Mutating an antibody Fv against a heavy metal-binding domain-containing protein

The target is a heavy metal-binding domain-containing protein from Limosilactobacillus: MEAVDEITLTTTEKIPENDYRIIGLVFGTATGEEKASAHEQAIKVLRDKAKRVGADVVVAMRFESTSSIVTAYGTAVKIVK

The starting antibody, numbered sequentially along each chain: VH: QVQLQESGPGLVKPSETLSLTCTVSGFSKGLYLYHWVRQAPGKGLEWLGVILNNGQTVYNTPFTSRLTISVDTSKNQFSLKLSSVTAADTAVYYCARTNLDYDVHWGQGTLVTVSS VL: EIVLTQSPDFQSVTPKEKVTITCRASQSVDSDLHWYQQKPDQSPKLLIKHATTLDSGIPSRFSGSGSGTDFTLTINSLEAEDAATYYCQQSFIAPLTFGQGTKLEIK

All structures and outcomes here are computed predictions, with nothing measured in a lab.

1. Light-chain F92 rests against the target's helical residues K49, R52 and V53. What does F92->Q do? Result: The mutation is predicted to destabilize the complex, so the starting antibody remains the working design. Glutamine only grazes target R52, although heavy-chain V58 gains contact with target G24. A flexible amide probably covers this patch less well than a nonpolar ring.

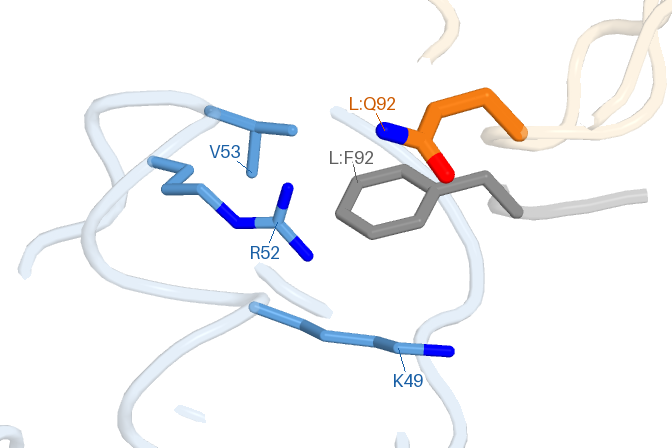
Light-chain F92->Q beside target K49, R52 and V53, with the old side chain gray, the new one orange and target residues blue. In every panel, a dashed line is a polar contact in that particular model; the text counts only contacts that most of the models share.

2. Heavy-chain L31 lies against target E64 and Y73. How does L31->K fare? Result: This mutant is predicted to destabilize the complex greatly. It yields no reliable pose, so contacts cannot explain the loss. Although lysine could in principle pair with the glutamate, burying its charge may cost more than pairing returns.

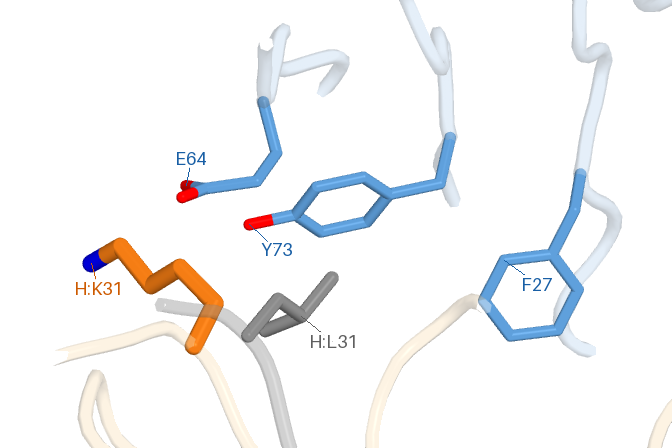
Heavy-chain L31->K with target F27, E64 and Y73.

3. What follows from light-chain I93->N, where isoleucine nestles among target I23, G24, V26 and V53? Result: The complex is predicted to be destabilized. Asparagine keeps only the V53 contact, while heavy-chain V58 picks up target G24. The polar side chain likely suits this hydrophobic patch between strand and helix poorly.

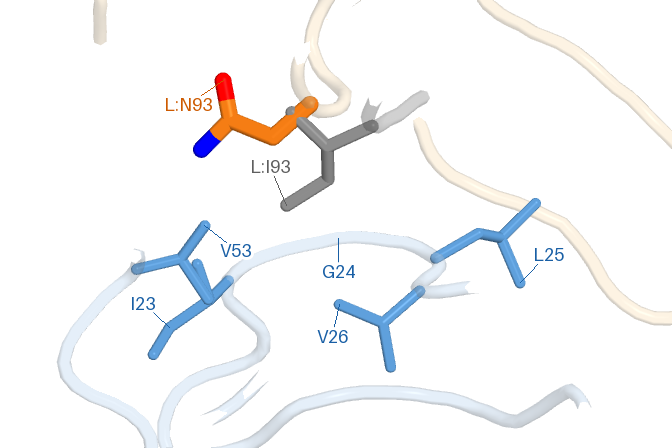
Light-chain I93->N with target I23, G24, V26 and V53.

4. Heavy-chain L100 touches target F27 and T71, and light-chain S28 hydrogen-bonds to target R52. What if L100->Y and S28->T are combined? Result: Predicted stability is about the same, and neither is kept. Tyrosine lies against target T29 and I69 instead, threonine meets R52 without the hydrogen bond, and heavy-chain L31 reaches target T71. Gains and losses may cancel.

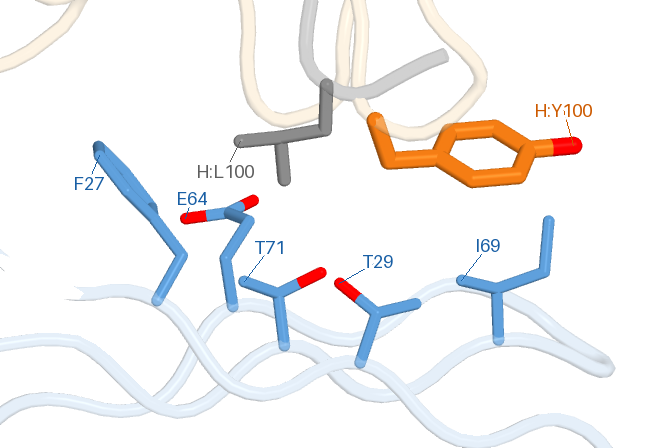
Heavy-chain L100->Y with target F27, T29, I69 and T71.

5. Heavy-chain V58 leans on target L25, and light-chain D32 forms a salt bridge with target K49. What do V58->W and D32->Y do together? Result: The pair is predicted to destabilize the complex severely, leaving no trustworthy pose. Tryptophan may be too bulky beside L25, but this mutant alone cannot separate the two mutations.

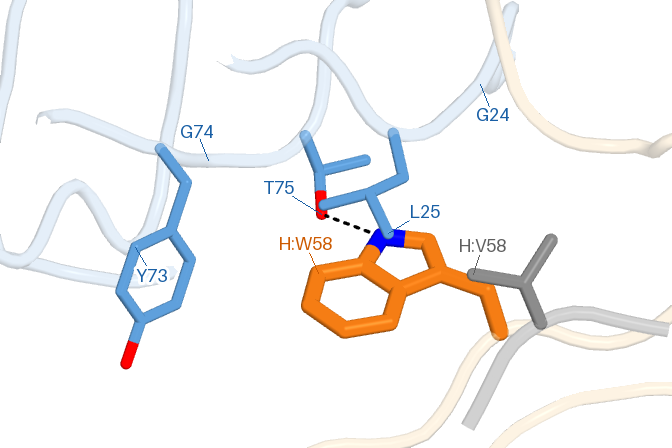
Heavy-chain V58->W with target G24, L25, Y73 and T75.

6. What if light-chain D32->Y, at that same salt bridge, instead accompanies heavy-chain G30->E, where glycine just brushes target E64? Result: The predicted stability hardly moves, and the working design stays. Tyrosine lies along target K49 and hydrogen-bonds to it, perhaps making up for the salt bridge, while the new glutamate scarcely meets E64. Tolerance of tyrosine here points to heavy-chain V58->W as the likelier cause of the previous loss.

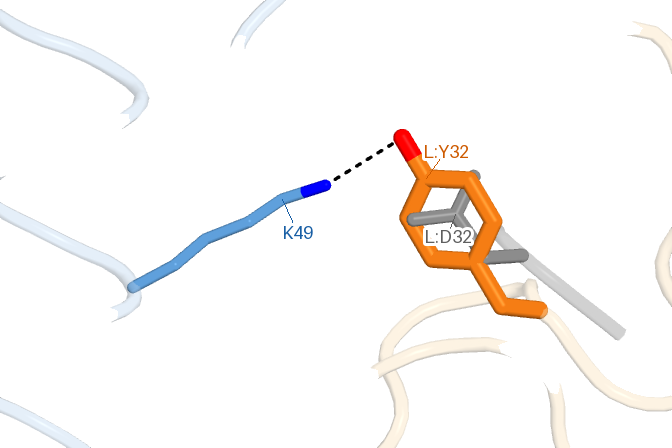
Light-chain D32->Y with target K49.

7. Heavy-chain N54 hydrogen-bonds to target Y73, and heavy-chain V58 contacts target L25. How do N54->S and V58->N fare? Result: They are predicted to leave stability essentially unchanged and are not adopted. Serine loses the hydrogen bond, while asparagine still touches L25. New packing, of heavy-chain L31 against target T71 and heavy-chain Q56 against target Y73, may compensate.

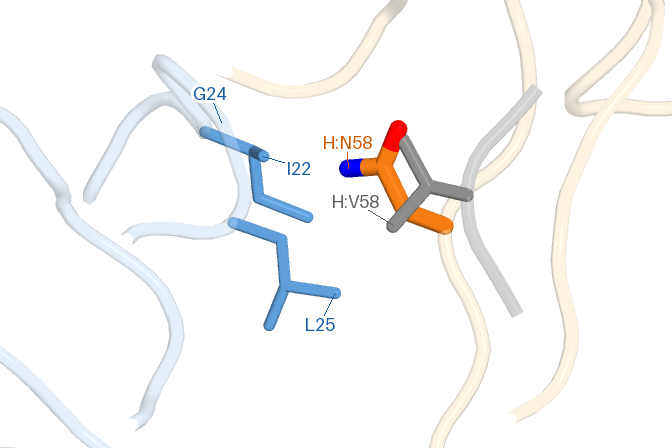
Heavy-chain V58->N with target I22, G24 and L25.

8. Heavy-chain Q56 only skims target L25, A60, R62, Y73 and T75, while light-chain A94 shares a backbone hydrogen bond with target L25. What comes of Q56->R with A94->L? Result: This mutant is predicted to stabilize the complex and becomes the working design. Arginine hydrogen-bonds to target T75 and the A60 backbone, and packs against A60 and Y73. Leucine keeps the backbone bond and adds packing with target L25 and F27, though heavy-chain L52 loses its L25 contact. Both longer side chains seem to reach underused surface, but neither can be credited alone.

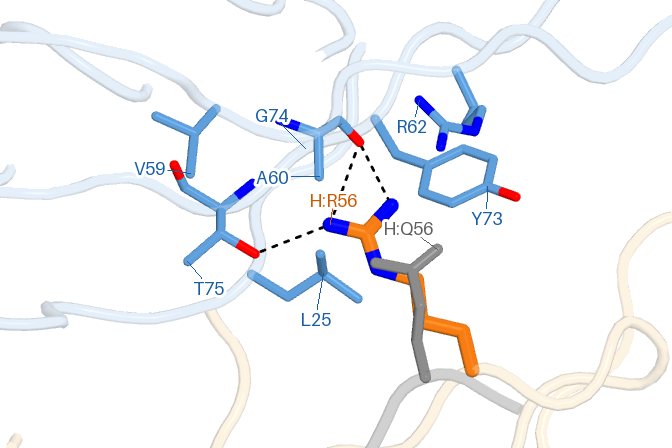
Heavy-chain Q56->R with target L25, A60, R62, Y73 and T75.

9. Light-chain L94 now covers target L25 and F27. What does L94->K do? Result: Lysine is predicted to destabilize the complex, so leucine stays. The backbone bond and F27 contact survive, but packing with L25 is lost. A branched nonpolar side chain probably matches these two hydrophobic residues better than a charged one.

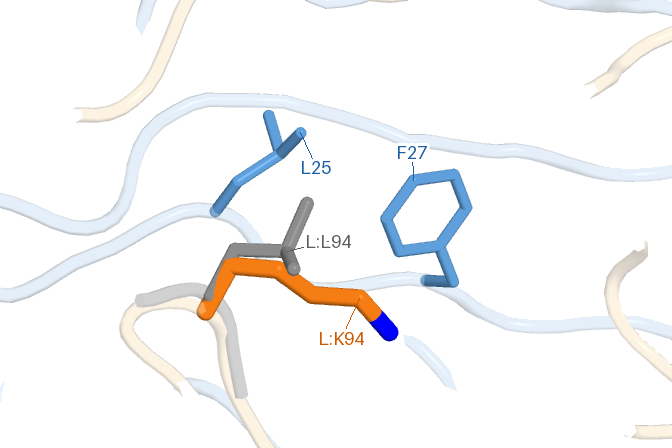
Light-chain L94->K with target L25 and F27.

10. Heavy-chain T98, in CDR-H3, makes no lasting contact with the target. What is the effect of T98->S? Result: The mutation is predicted to stabilize the complex and joins the working design. Serine makes no lasting contact either, so contacts do not explain the gain. Removing a methyl group might help the loop settle.

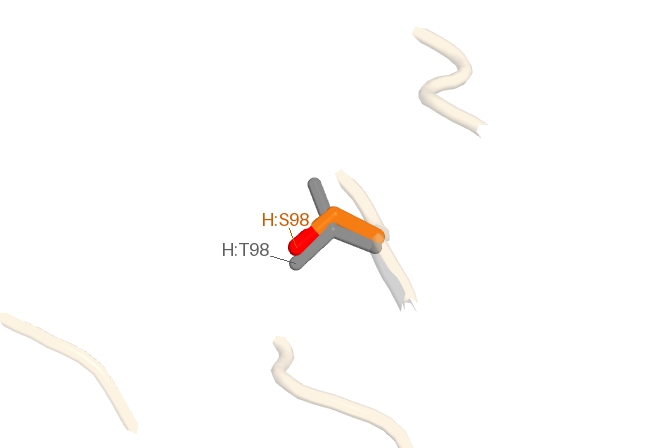
Heavy-chain T98->S, with no target residue near enough to draw.

11. Light-chain S31, in CDR-L1, also lacks a steady partner on the target. What is the effect of S31->D? Result: The complex is predicted to be about as stable as before, and serine is retained. Aspartate finds no target partner, so its charge presumably has little to act on.

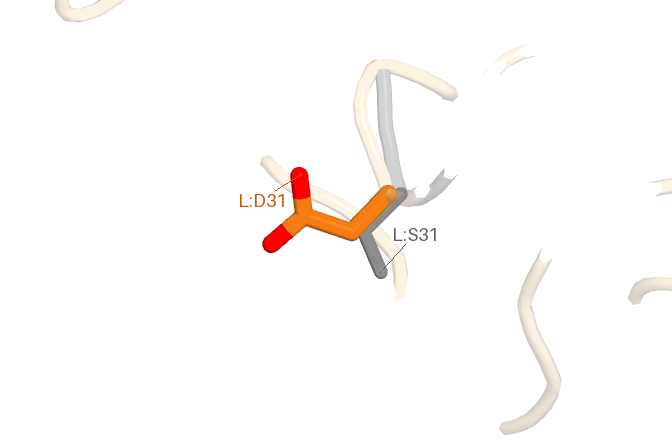
Light-chain S31->D, with no target residue near enough to draw.

12. Light-chain P95 lightly touches target I23 and G24. How does P95->T fare? Result: No real change in stability is predicted, and proline stays. Threonine touches the same residues just as lightly. Heavy-chain L52 regains target L25 and light-chain S28 hydrogen-bonds to target R52, but heavy-chain R56 loses its bond to target T75 and nears the like-charged R62. These shifts may offset one another.

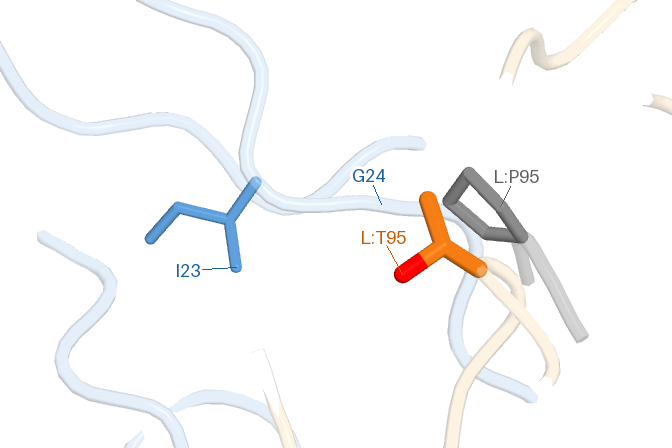
Light-chain P95->T with target I23 and G24.

13. Light-chain I93 contacts target I23, G24, V26 and V53, while light-chain L94 covers target L25 and F27 and bonds to the L25 backbone. What do I93->L and L94->F do? Result: Together they are predicted to destabilize the complex greatly. The new leucine leaves the target strand, touching only K49 and V53, and phenylalanine keeps the packing but loses the backbone bond. Light-chain F92 also loses target V53, and heavy-chain R56 gives up its bond to target T75 and approaches R62. Hydrophobicity is preserved, so altered shape probably unseats the loop, though either mutation could be responsible.

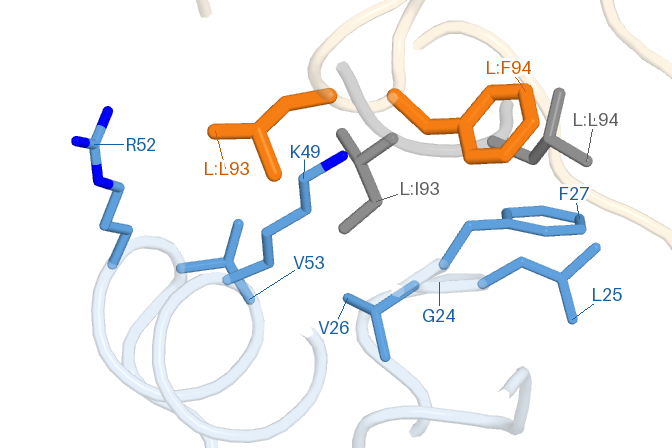
Light-chain I93->L and L94->F with target L25, V26, F27, K49 and V53.

14. What happens with light-chain P95->Y, at the proline that skirts target I23 and G24? Result: Tyrosine is predicted to stabilize the complex and is carried forward. Its own target contacts remain faint. Heavy-chain L52 and R56 both gain packing with target L25, while R56 leaves target Y73 and nears R62. The benefit may be indirect, through the seating of neighboring loops, but the contacts do not settle this.

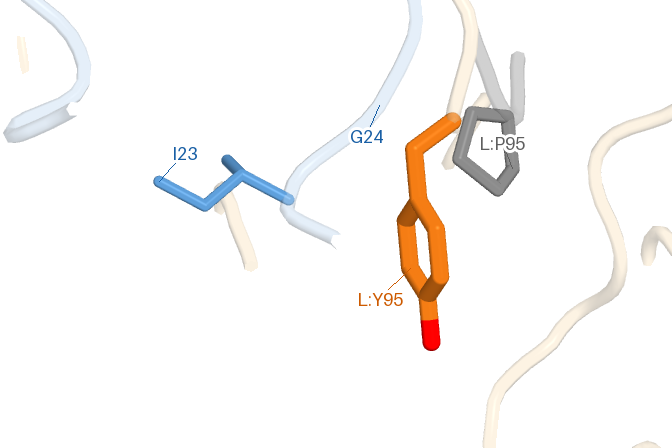
Light-chain P95->Y with target I23 and G24.

15. Light-chain F92 still lies across target K49, R52 and V53. How does F92->W compare? Result: The larger ring is predicted to destabilize the complex and is dropped. Tryptophan touches the same residues, so the contacts offer no explanation. Its size or shape may fit the helix less comfortably.

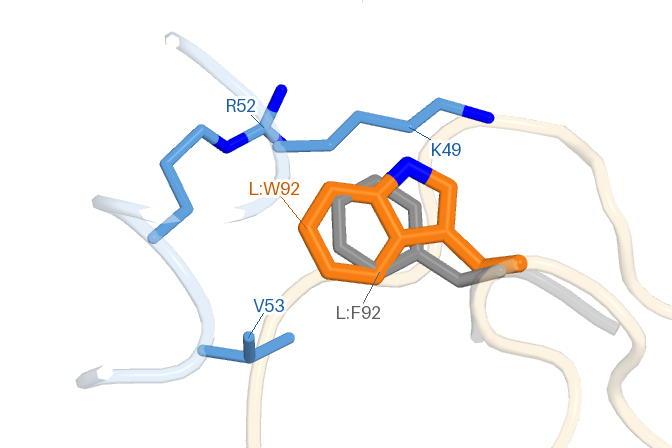
Light-chain F92->W with target K49, R52 and V53.

16. Light-chain Y95 makes only glancing contact with target I23 and G24. What does Y95->V do? Result: Destabilization is predicted, so tyrosine stays. Valine makes the same glancing contacts, and heavy-chain L33 even gains packing with target F27, leaving the loss unexplained. Since threonine brought no gain over proline either, the tyrosine ring may support the antibody's own structure in a way smaller side chains cannot.

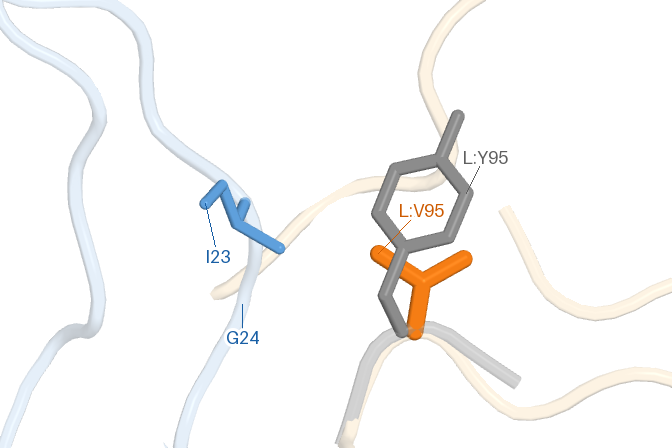
Light-chain Y95->V with target I23 and G24.

17. Heavy-chain L31 now sits against target F27, E64 and Y73, while light-chain D32 only just reaches target K49. What follows from L31->E with D32->P? Result: This mutant is predicted to destabilize the complex sharply and is discarded. Glutamate loses the packing and puts negative charge near target E64, proline makes no steady contact, and heavy-chain L52 loses target Y73. Repulsion and lost nonpolar contact plausibly hurt, but proline may also distort its loop, and the effects cannot be separated.

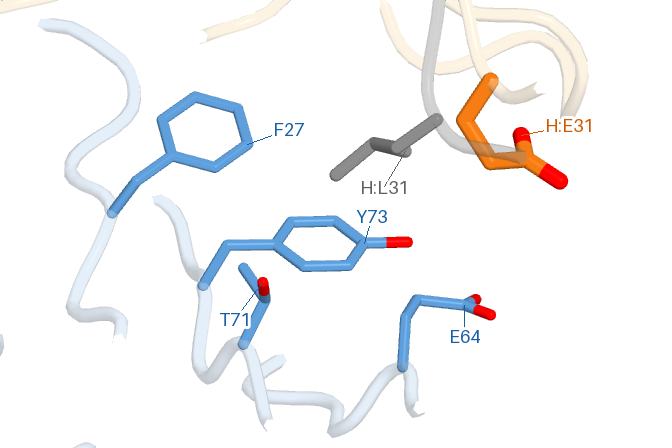
Heavy-chain L31->E with target F27, E64, T71 and Y73.

The best design is mutant 14, which carries heavy-chain Q56->R and T98->S with light-chain A94->L and P95->Y. Together these are predicted to stabilize the complex greatly relative to the start, and the interface is modelled with confidence.

Its sequence: VH: QVQLQESGPGLVKPSETLSLTCTVSGFSKGLYLYHWVRQAPGKGLEWLGVILNNGRTVYNTPFTSRLTISVDTSKNQFSLKLSSVTAADTAVYYCARSNLDYDVHWGQGTLVTVSS VL: EIVLTQSPDFQSVTPKEKVTITCRASQSVDSDLHWYQQKPDQSPKLLIKHATTLDSGIPSRFSGSGSGTDFTLTINSLEAEDAATYYCQQSFILYLTFGQGTKLEIK

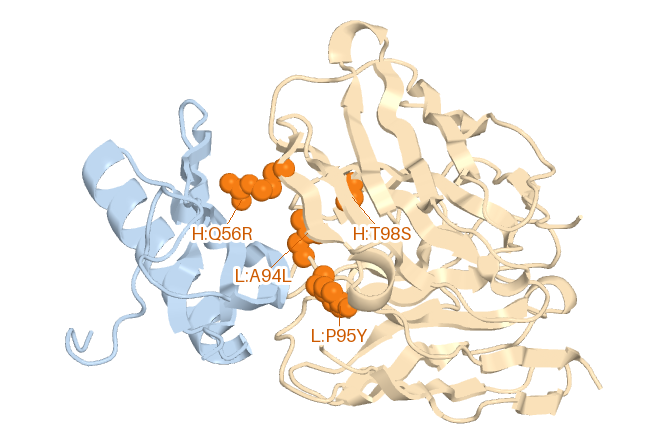
The whole final complex, with the target pale blue, the antibody pale orange and side chains that differ from the start as orange spheres.

What does this target want from a binder? The predictions favor closely fitted nonpolar side chains in light-chain CDR-L3: F92 on the target helix at K49, R52 and V53, I93 between target V53 and the strand at I23, G24 and V26, and L94 over target L25 and F27 with its backbone hydrogen bond intact. Beside them, polar light-chain Q27 and S28 hydrogen-bond to target R52, and acidic D30 forms a salt bridge with it.

On the heavy-chain side, they favor nonpolar L31 against target F27, E64 and Y73, with L52, V58 and L100 adding cover around target L25, Y73 and F27. The long heavy-chain R56, adopted together with light-chain L94, reaches target A60 and T75 for hydrogen bonds. Heavy-chain S98 and light-chain Y95 are favored despite little or no target contact.

The predictions disfavor charge at heavy-chain 31, lysine at light-chain 94, polar amides at light-chain 92 and 93, and tryptophan at light-chain 92 and probably heavy-chain 58. Even the hydrophobic pairing of light-chain L93 and F94 fares badly, so shape appears to matter here as well as nonpolar character.